Mutations in a nanobody designed against a Cryobacterium winged helix-turn-helix protein

The starting design is a 113-residue nanobody that uses both its CDR loops and its framework to sit against a winged helix-turn-helix domain-containing protein from Cryobacterium. All structures and binding changes described here are computed predictions, not experimental observations.

Target sequence: MFSLAGAQTTLPPSSLTLLRVLLAAGGTVTSRASLTATLPEMQDDHAVDVAISRLRQALPEPGLVATVIKRGYRIDV

Starting design: EVQLVESGGGVVQPGGSLRLSCVASRITVSKHFMAWYRQTPGNQRDWLATIFRNGFIVYADSVKGRFTVSRDNAKNTVYLQMNSLRPEDTALYYCRDLKYNYWGQGTLVTVSS

Structure prediction before any mutation:
């Protein structure tokens, strides 16, 4: 048995938007360049890194978002 | 080897509801990220929702509040409950196992008066 009422209501809107992009990638690596091109609020690589840090802090399991050194970020599937 | 079989599609009037099922074999759905997608002719598959291994669920904005994902681990099945259906929800619906990148064959949902 499990609940459908998820932590979605506890995530800040900007963190949820980022999470959705990573989930839509289905576990593949999303580059910082791709994130800045897709998400207008992320103007440069530093903004991406800050947003990823915020997402990790908001998730019940911070390790769900993996850094792929020099390539970007992915959901650890 | 791994199979995902979607079912529950059909023809429904606008405002109606359908529940789709995705029965998995040779994987345990609770140990994988499982996701629902849909596809209209001539377009890429659109992500709808993902259920995490721990049961956490994330929805695309386009379906939040209308679609609900659930999982029955005893039946090794993931569900998509679709409410308040609209003609633009007409599509072929797929489930997907993200770890091994397996897809089902899809189940057709048609929303028309």

Numbering is sequential along each chain and follows no antibody scheme. Binder W47, T50, F52 and V58 cover a mostly nonpolar patch formed by target L19, R20, L23, A24 and L64. Target R20 also forms a salt bridge with binder D61 and lies near the like-charged binder K64. Binder F33, R53 and L98 meet the target's C-terminal residues, I75 to V77. Each mutant is made from, and compared with, the best design so far, called the working design.

Mutant 1. F56V in CDR2 is paired with K99F in CDR3. F56 grazes target L19 and L59, and K99 grazes target V77. The mutant complex is predicted to be looser than the starting one. No reliable pose emerges, so the loss cannot be traced to a contact or to either mutation.

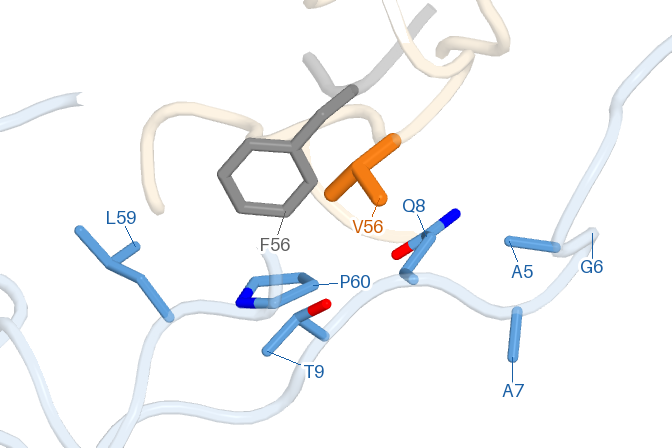
F56V near target Q8, L59 and P60, with the old side chain gray, the new one orange and target residues blue. Dashes in these pictures mark polar contacts in a single prediction; some don't hold up in repeat predictions, and the text doesn't count them.

Mutant 2. F56V is now paired with L98A, which shortens a CDR3 leucine resting on target G26 and V77. With both introduced, binding is expected to weaken. The pose is uncertain. Both mutations remove nonpolar surface, which may cost packing, but neither is tested alone.

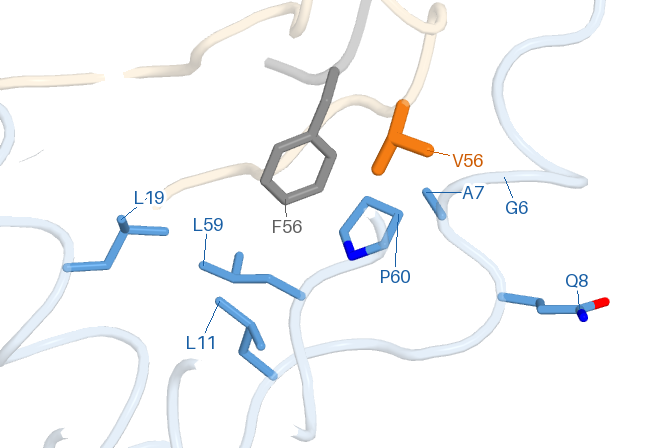
F56V near target L11, L19, L59 and P60.

Mutant 3. Y59Q replaces a CDR2 tyrosine whose backbone hydrogen-bonds to target R20. Carrying it, the binder forms a stronger predicted interaction, and Y59Q enters the working design. Glutamine keeps the same bond, which needs no particular side chain, so the contacts do not explain the gain.

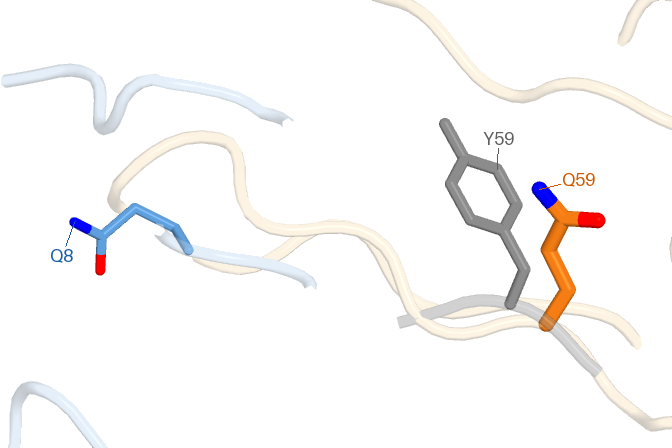
Y59Q with target Q8.

Mutant 4. R96K alters a CDR3 arginine in slight contact with target G26. The modelled complex is likely looser than with the working design. The mutant cannot be placed with confidence, but since lysine is also positive, charge alone seems insufficient here.

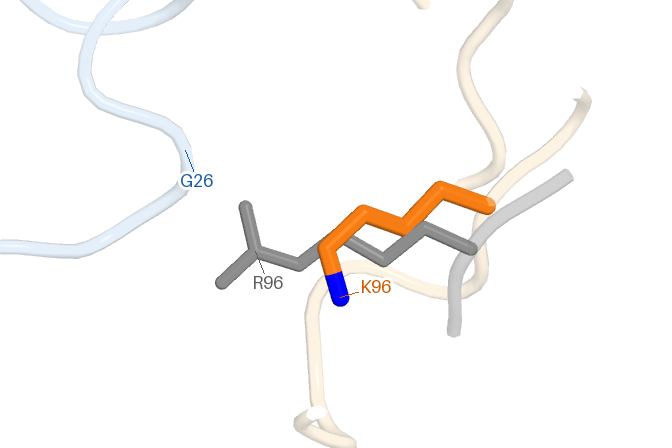
R96K with target G26.

Mutant 5. F33H changes the CDR1 ring that lies against target L64 and V77. If it is introduced, binding is predicted to weaken. No dependable pose is available, though the smaller, more polar histidine plausibly suits these aliphatic neighbours less well.

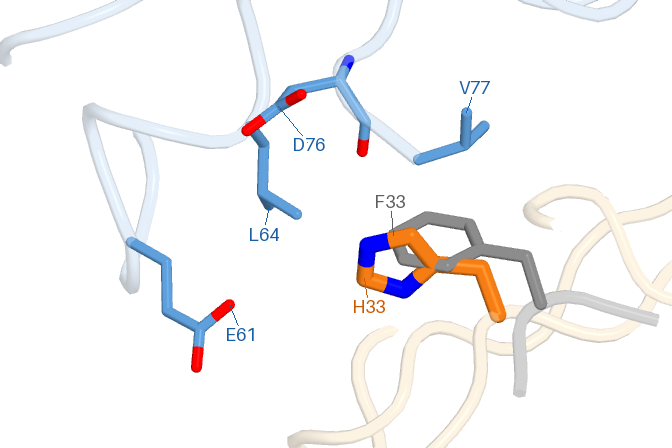
F33H with target E61, L64, D76 and V77.

Mutant 6. R96T puts a short, neutral side chain in place of the arginine bordering target G26. The computed interaction is far weaker than that of the working design. The pose is again unresolved. So large a loss from so light a contact suggests that arginine may support the binder's own CDR3 conformation, a role lysine could partly fill.

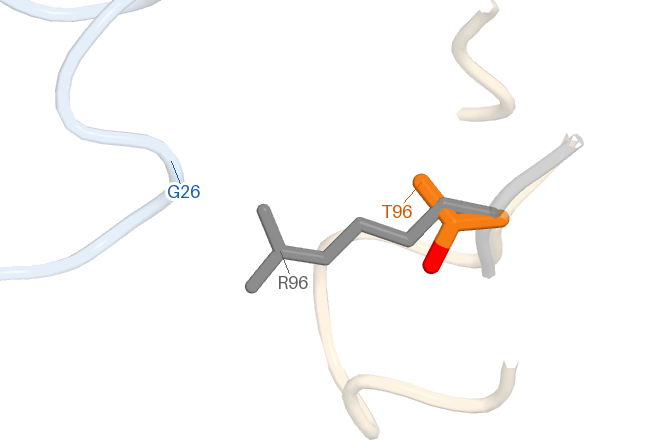
R96T laid onto the earlier design's pose, with target G26.

Mutant 7. R53N replaces a CDR2 arginine that, in the current working design, only brushes target D76 and V77. The complex is predicted to be about as tight as before, and the mutation is not kept. Asparagine makes no lasting target contact, so the arginine apparently contributes little at this stage.

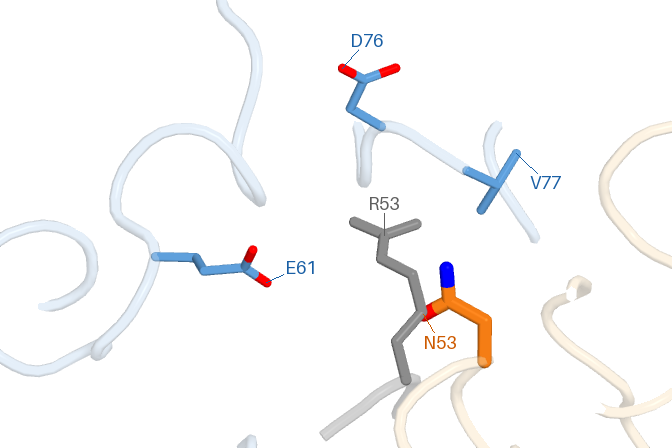
R53N with target E61, D76 and V77.

Mutant 8. I57A trims a CDR2 residue that has no consistent contact with the target. With this mutation, binding is expected to improve, and the mutant becomes the working design. Alanine lightly touches target F2 and S3. Elsewhere, binder D61 gains packing against target R20, while binder F33 loses its contact with target L64. The smaller side chain may let the interface settle differently.

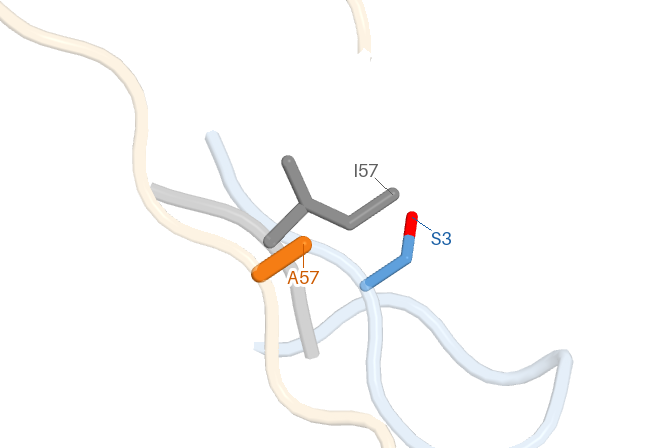
I57A with target S3.

Mutant 9. F33L replaces the phenylalanine, now seated on target I75 and V77, with a branched aliphatic residue. Carrying it, the binder has a weaker predicted interaction. Leucine only skims target I75, D76 and V77, suggesting that hydrophobicity is not enough without the ring's reach and flat face.

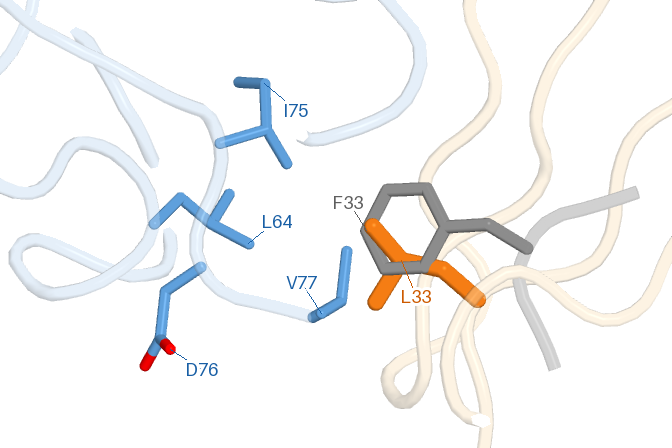
F33L with target L64, I75, D76 and V77.

Mutant 10. R53K exchanges an arginine that now hydrogen-bonds to the backbone of target D76. The resulting complex is predicted to be looser. Lysine finds no stable partner on the target, perhaps because its single amine cannot reproduce the bonding geometry of the guanidinium group.

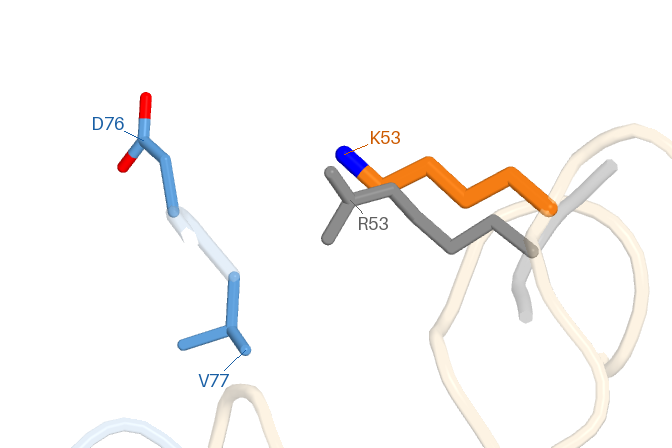
R53K with target D76 and V77.

Mutant 11. F33Y adds a hydroxyl to the ring resting on target I75 and V77. When it is introduced, computed binding weakens. Tyrosine hydrogen-bonds to target E61 and lies against target L64 and V77, but binder R53 loses its bond to target D76, and binder L98 its packing on target G26. The new bond apparently does not repay these losses.

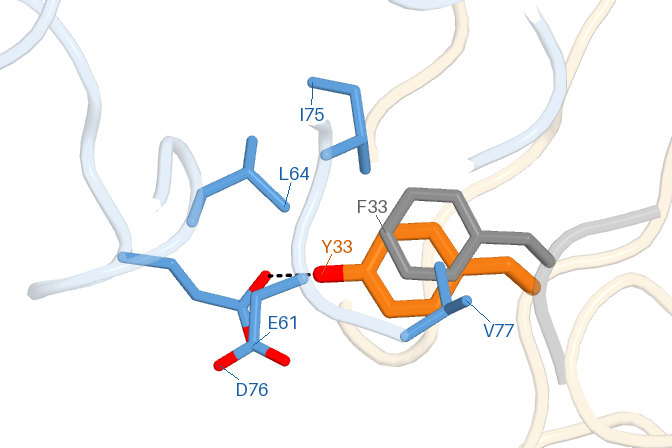
F33Y with target E61, L64, I75, D76 and V77.

Mutant 12. L98V shortens the leucine contacting target G26 and V77. The mutant's modelled interaction is weaker than that of the working design. Valine retains only V77. Binder F33 regains target L64, and binder G55 forms a backbone hydrogen bond with target A5, but these gains seem not to offset the change at position 98.

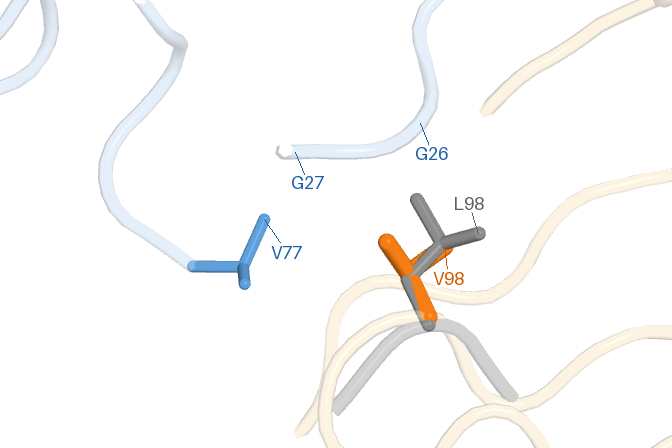
L98V with target G26, G27 and V77.

Mutant 13. N54S changes a CDR2 asparagine in marginal contact with target L4 and A5. The complex is predicted to be tighter, and N54S is carried forward. Serine has no persistent target contact, so the gain lacks a direct explanation, although a smaller residue might ease the CDR2 turn.

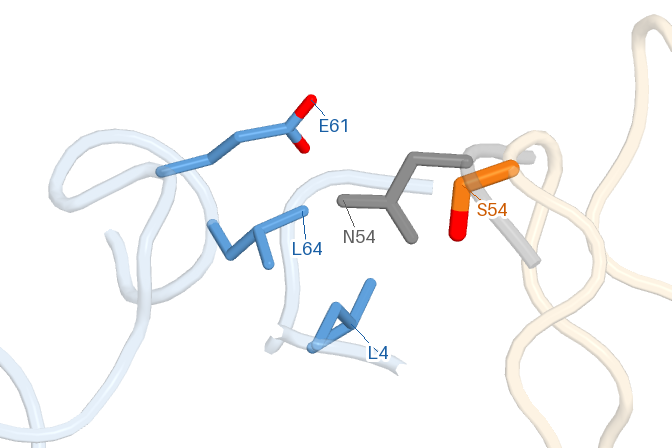
N54S with target L4, E61 and L64.

Mutant 14. R53W substitutes a bulky indole for the arginine bonded to the backbone of target D76. If it is introduced, binding is expected to weaken greatly. Tryptophan loses that bond and merely grazes target E61. Lysine also loses the bond at less cost, so rigid bulk or the missing charge probably adds to the penalty.

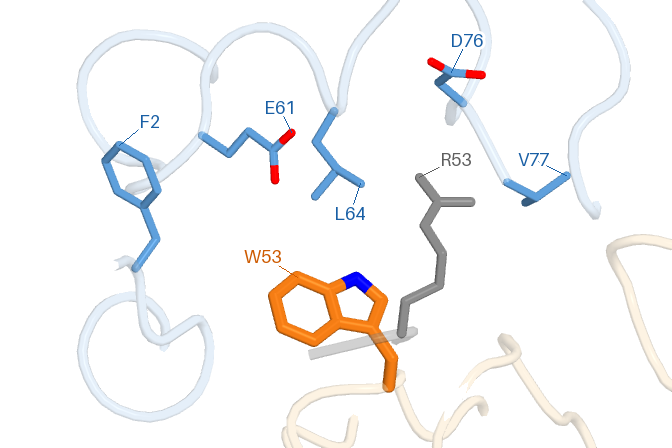
R53W with target F2, E61, L64, D76 and V77.

Mutant 15. F33M puts a flexible chain in place of the ring, which now contacts target L64, I75 and V77. Carrying it, the binder is predicted to interact more weakly. Methionine keeps I75 and V77 but not L64. Together with histidine, leucine and tyrosine, it points to a preference for a wholly nonpolar aromatic ring.

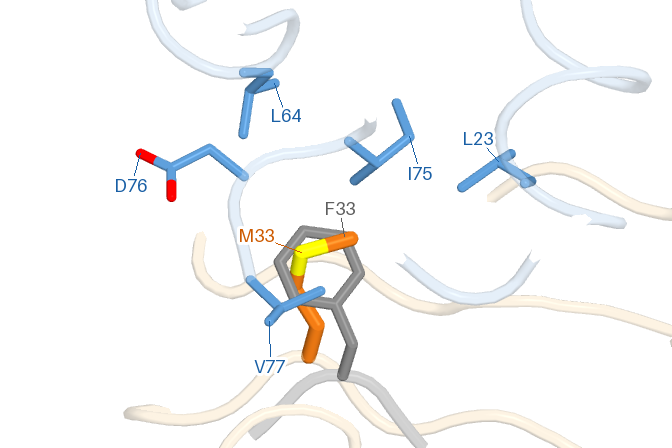
F33M with target L23, L64, I75 and V77.

Mutant 16. F56M is combined with L98T. In the working design, F56 lies against target L4 and A7, and L98 against target V77. The double mutant is predicted to form a tighter complex, and both mutations are kept. The pose shifts: M56 nestles against target Q8, L11 and P60, and T98 hydrogen-bonds to the backbone of target V77. Binder R53 gains a salt bridge with target E61 and binder S54 meets target P60, while binder F33 and F52 leave target I75 and L23, respectively. Methionine's flexibility may help, as may the threonine hydroxyl that similarly shaped valine lacks, but their contributions cannot be separated.

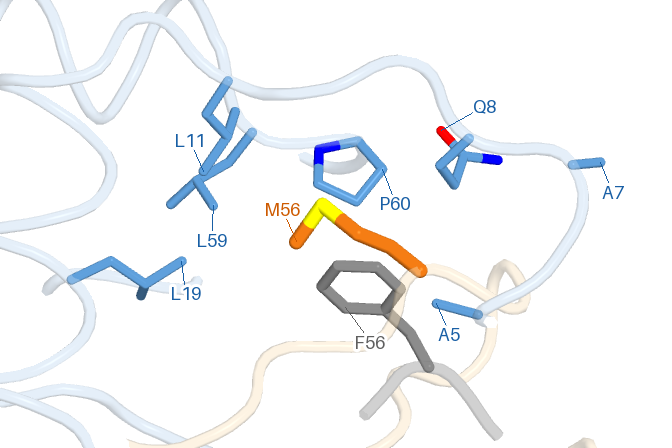
F56M with target A7, Q8, L11 and P60.

Mutant 16 is the best design overall, carrying N54S, F56M, I57A, Y59Q and L98T. Its predicted binding is far better than that of the starting design, and its interface is modelled with moderate confidence.

Final design: EVQLVESGGGVVQPGGSLRLSCVASRITVSKHFMAWYRQTPGNQRDWLATIFRSGMAVQADSVKGRFTVSRDNAKNTVYLQMNSLRPEDTALYYCRDTKYNYWGQGTLVTVSS

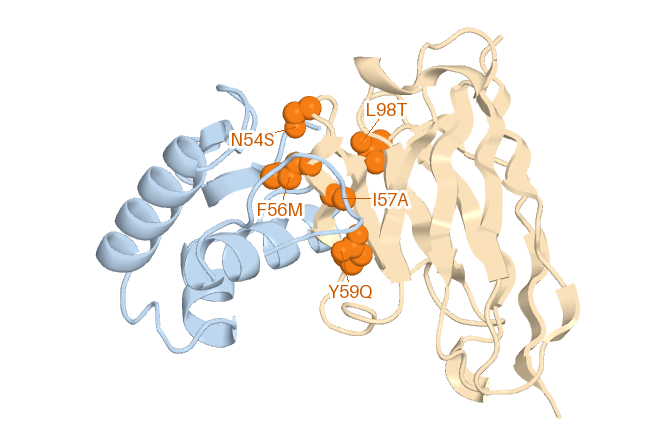
The whole final complex, with the target pale blue, the binder pale orange and side chains that differ from the start as orange spheres.

The predictions favor a binder that covers the target's L16 to A24 helix with the largely nonpolar surfaces of W47, T50, F52 and V58, and holds target R20 with an acidic D61 and the backbone of residue 59. Of these positions, only 59 is varied, with glutamine preferred to tyrosine. The binder fares best with phenylalanine at 33 against target L64 and V77, arginine at 53 within reach of target D76 or E61, and arginine at 96 despite its slight contact. Small residues are favored at binder 54 and 57, as is the pairing of a flexible, nonpolar M56 with a hydrogen-bonding T98. The changes to avoid are replacing F33 or R96, placing lysine or tryptophan at 53, shortening 98 to valine, and combining F56V with either L98A or K99F.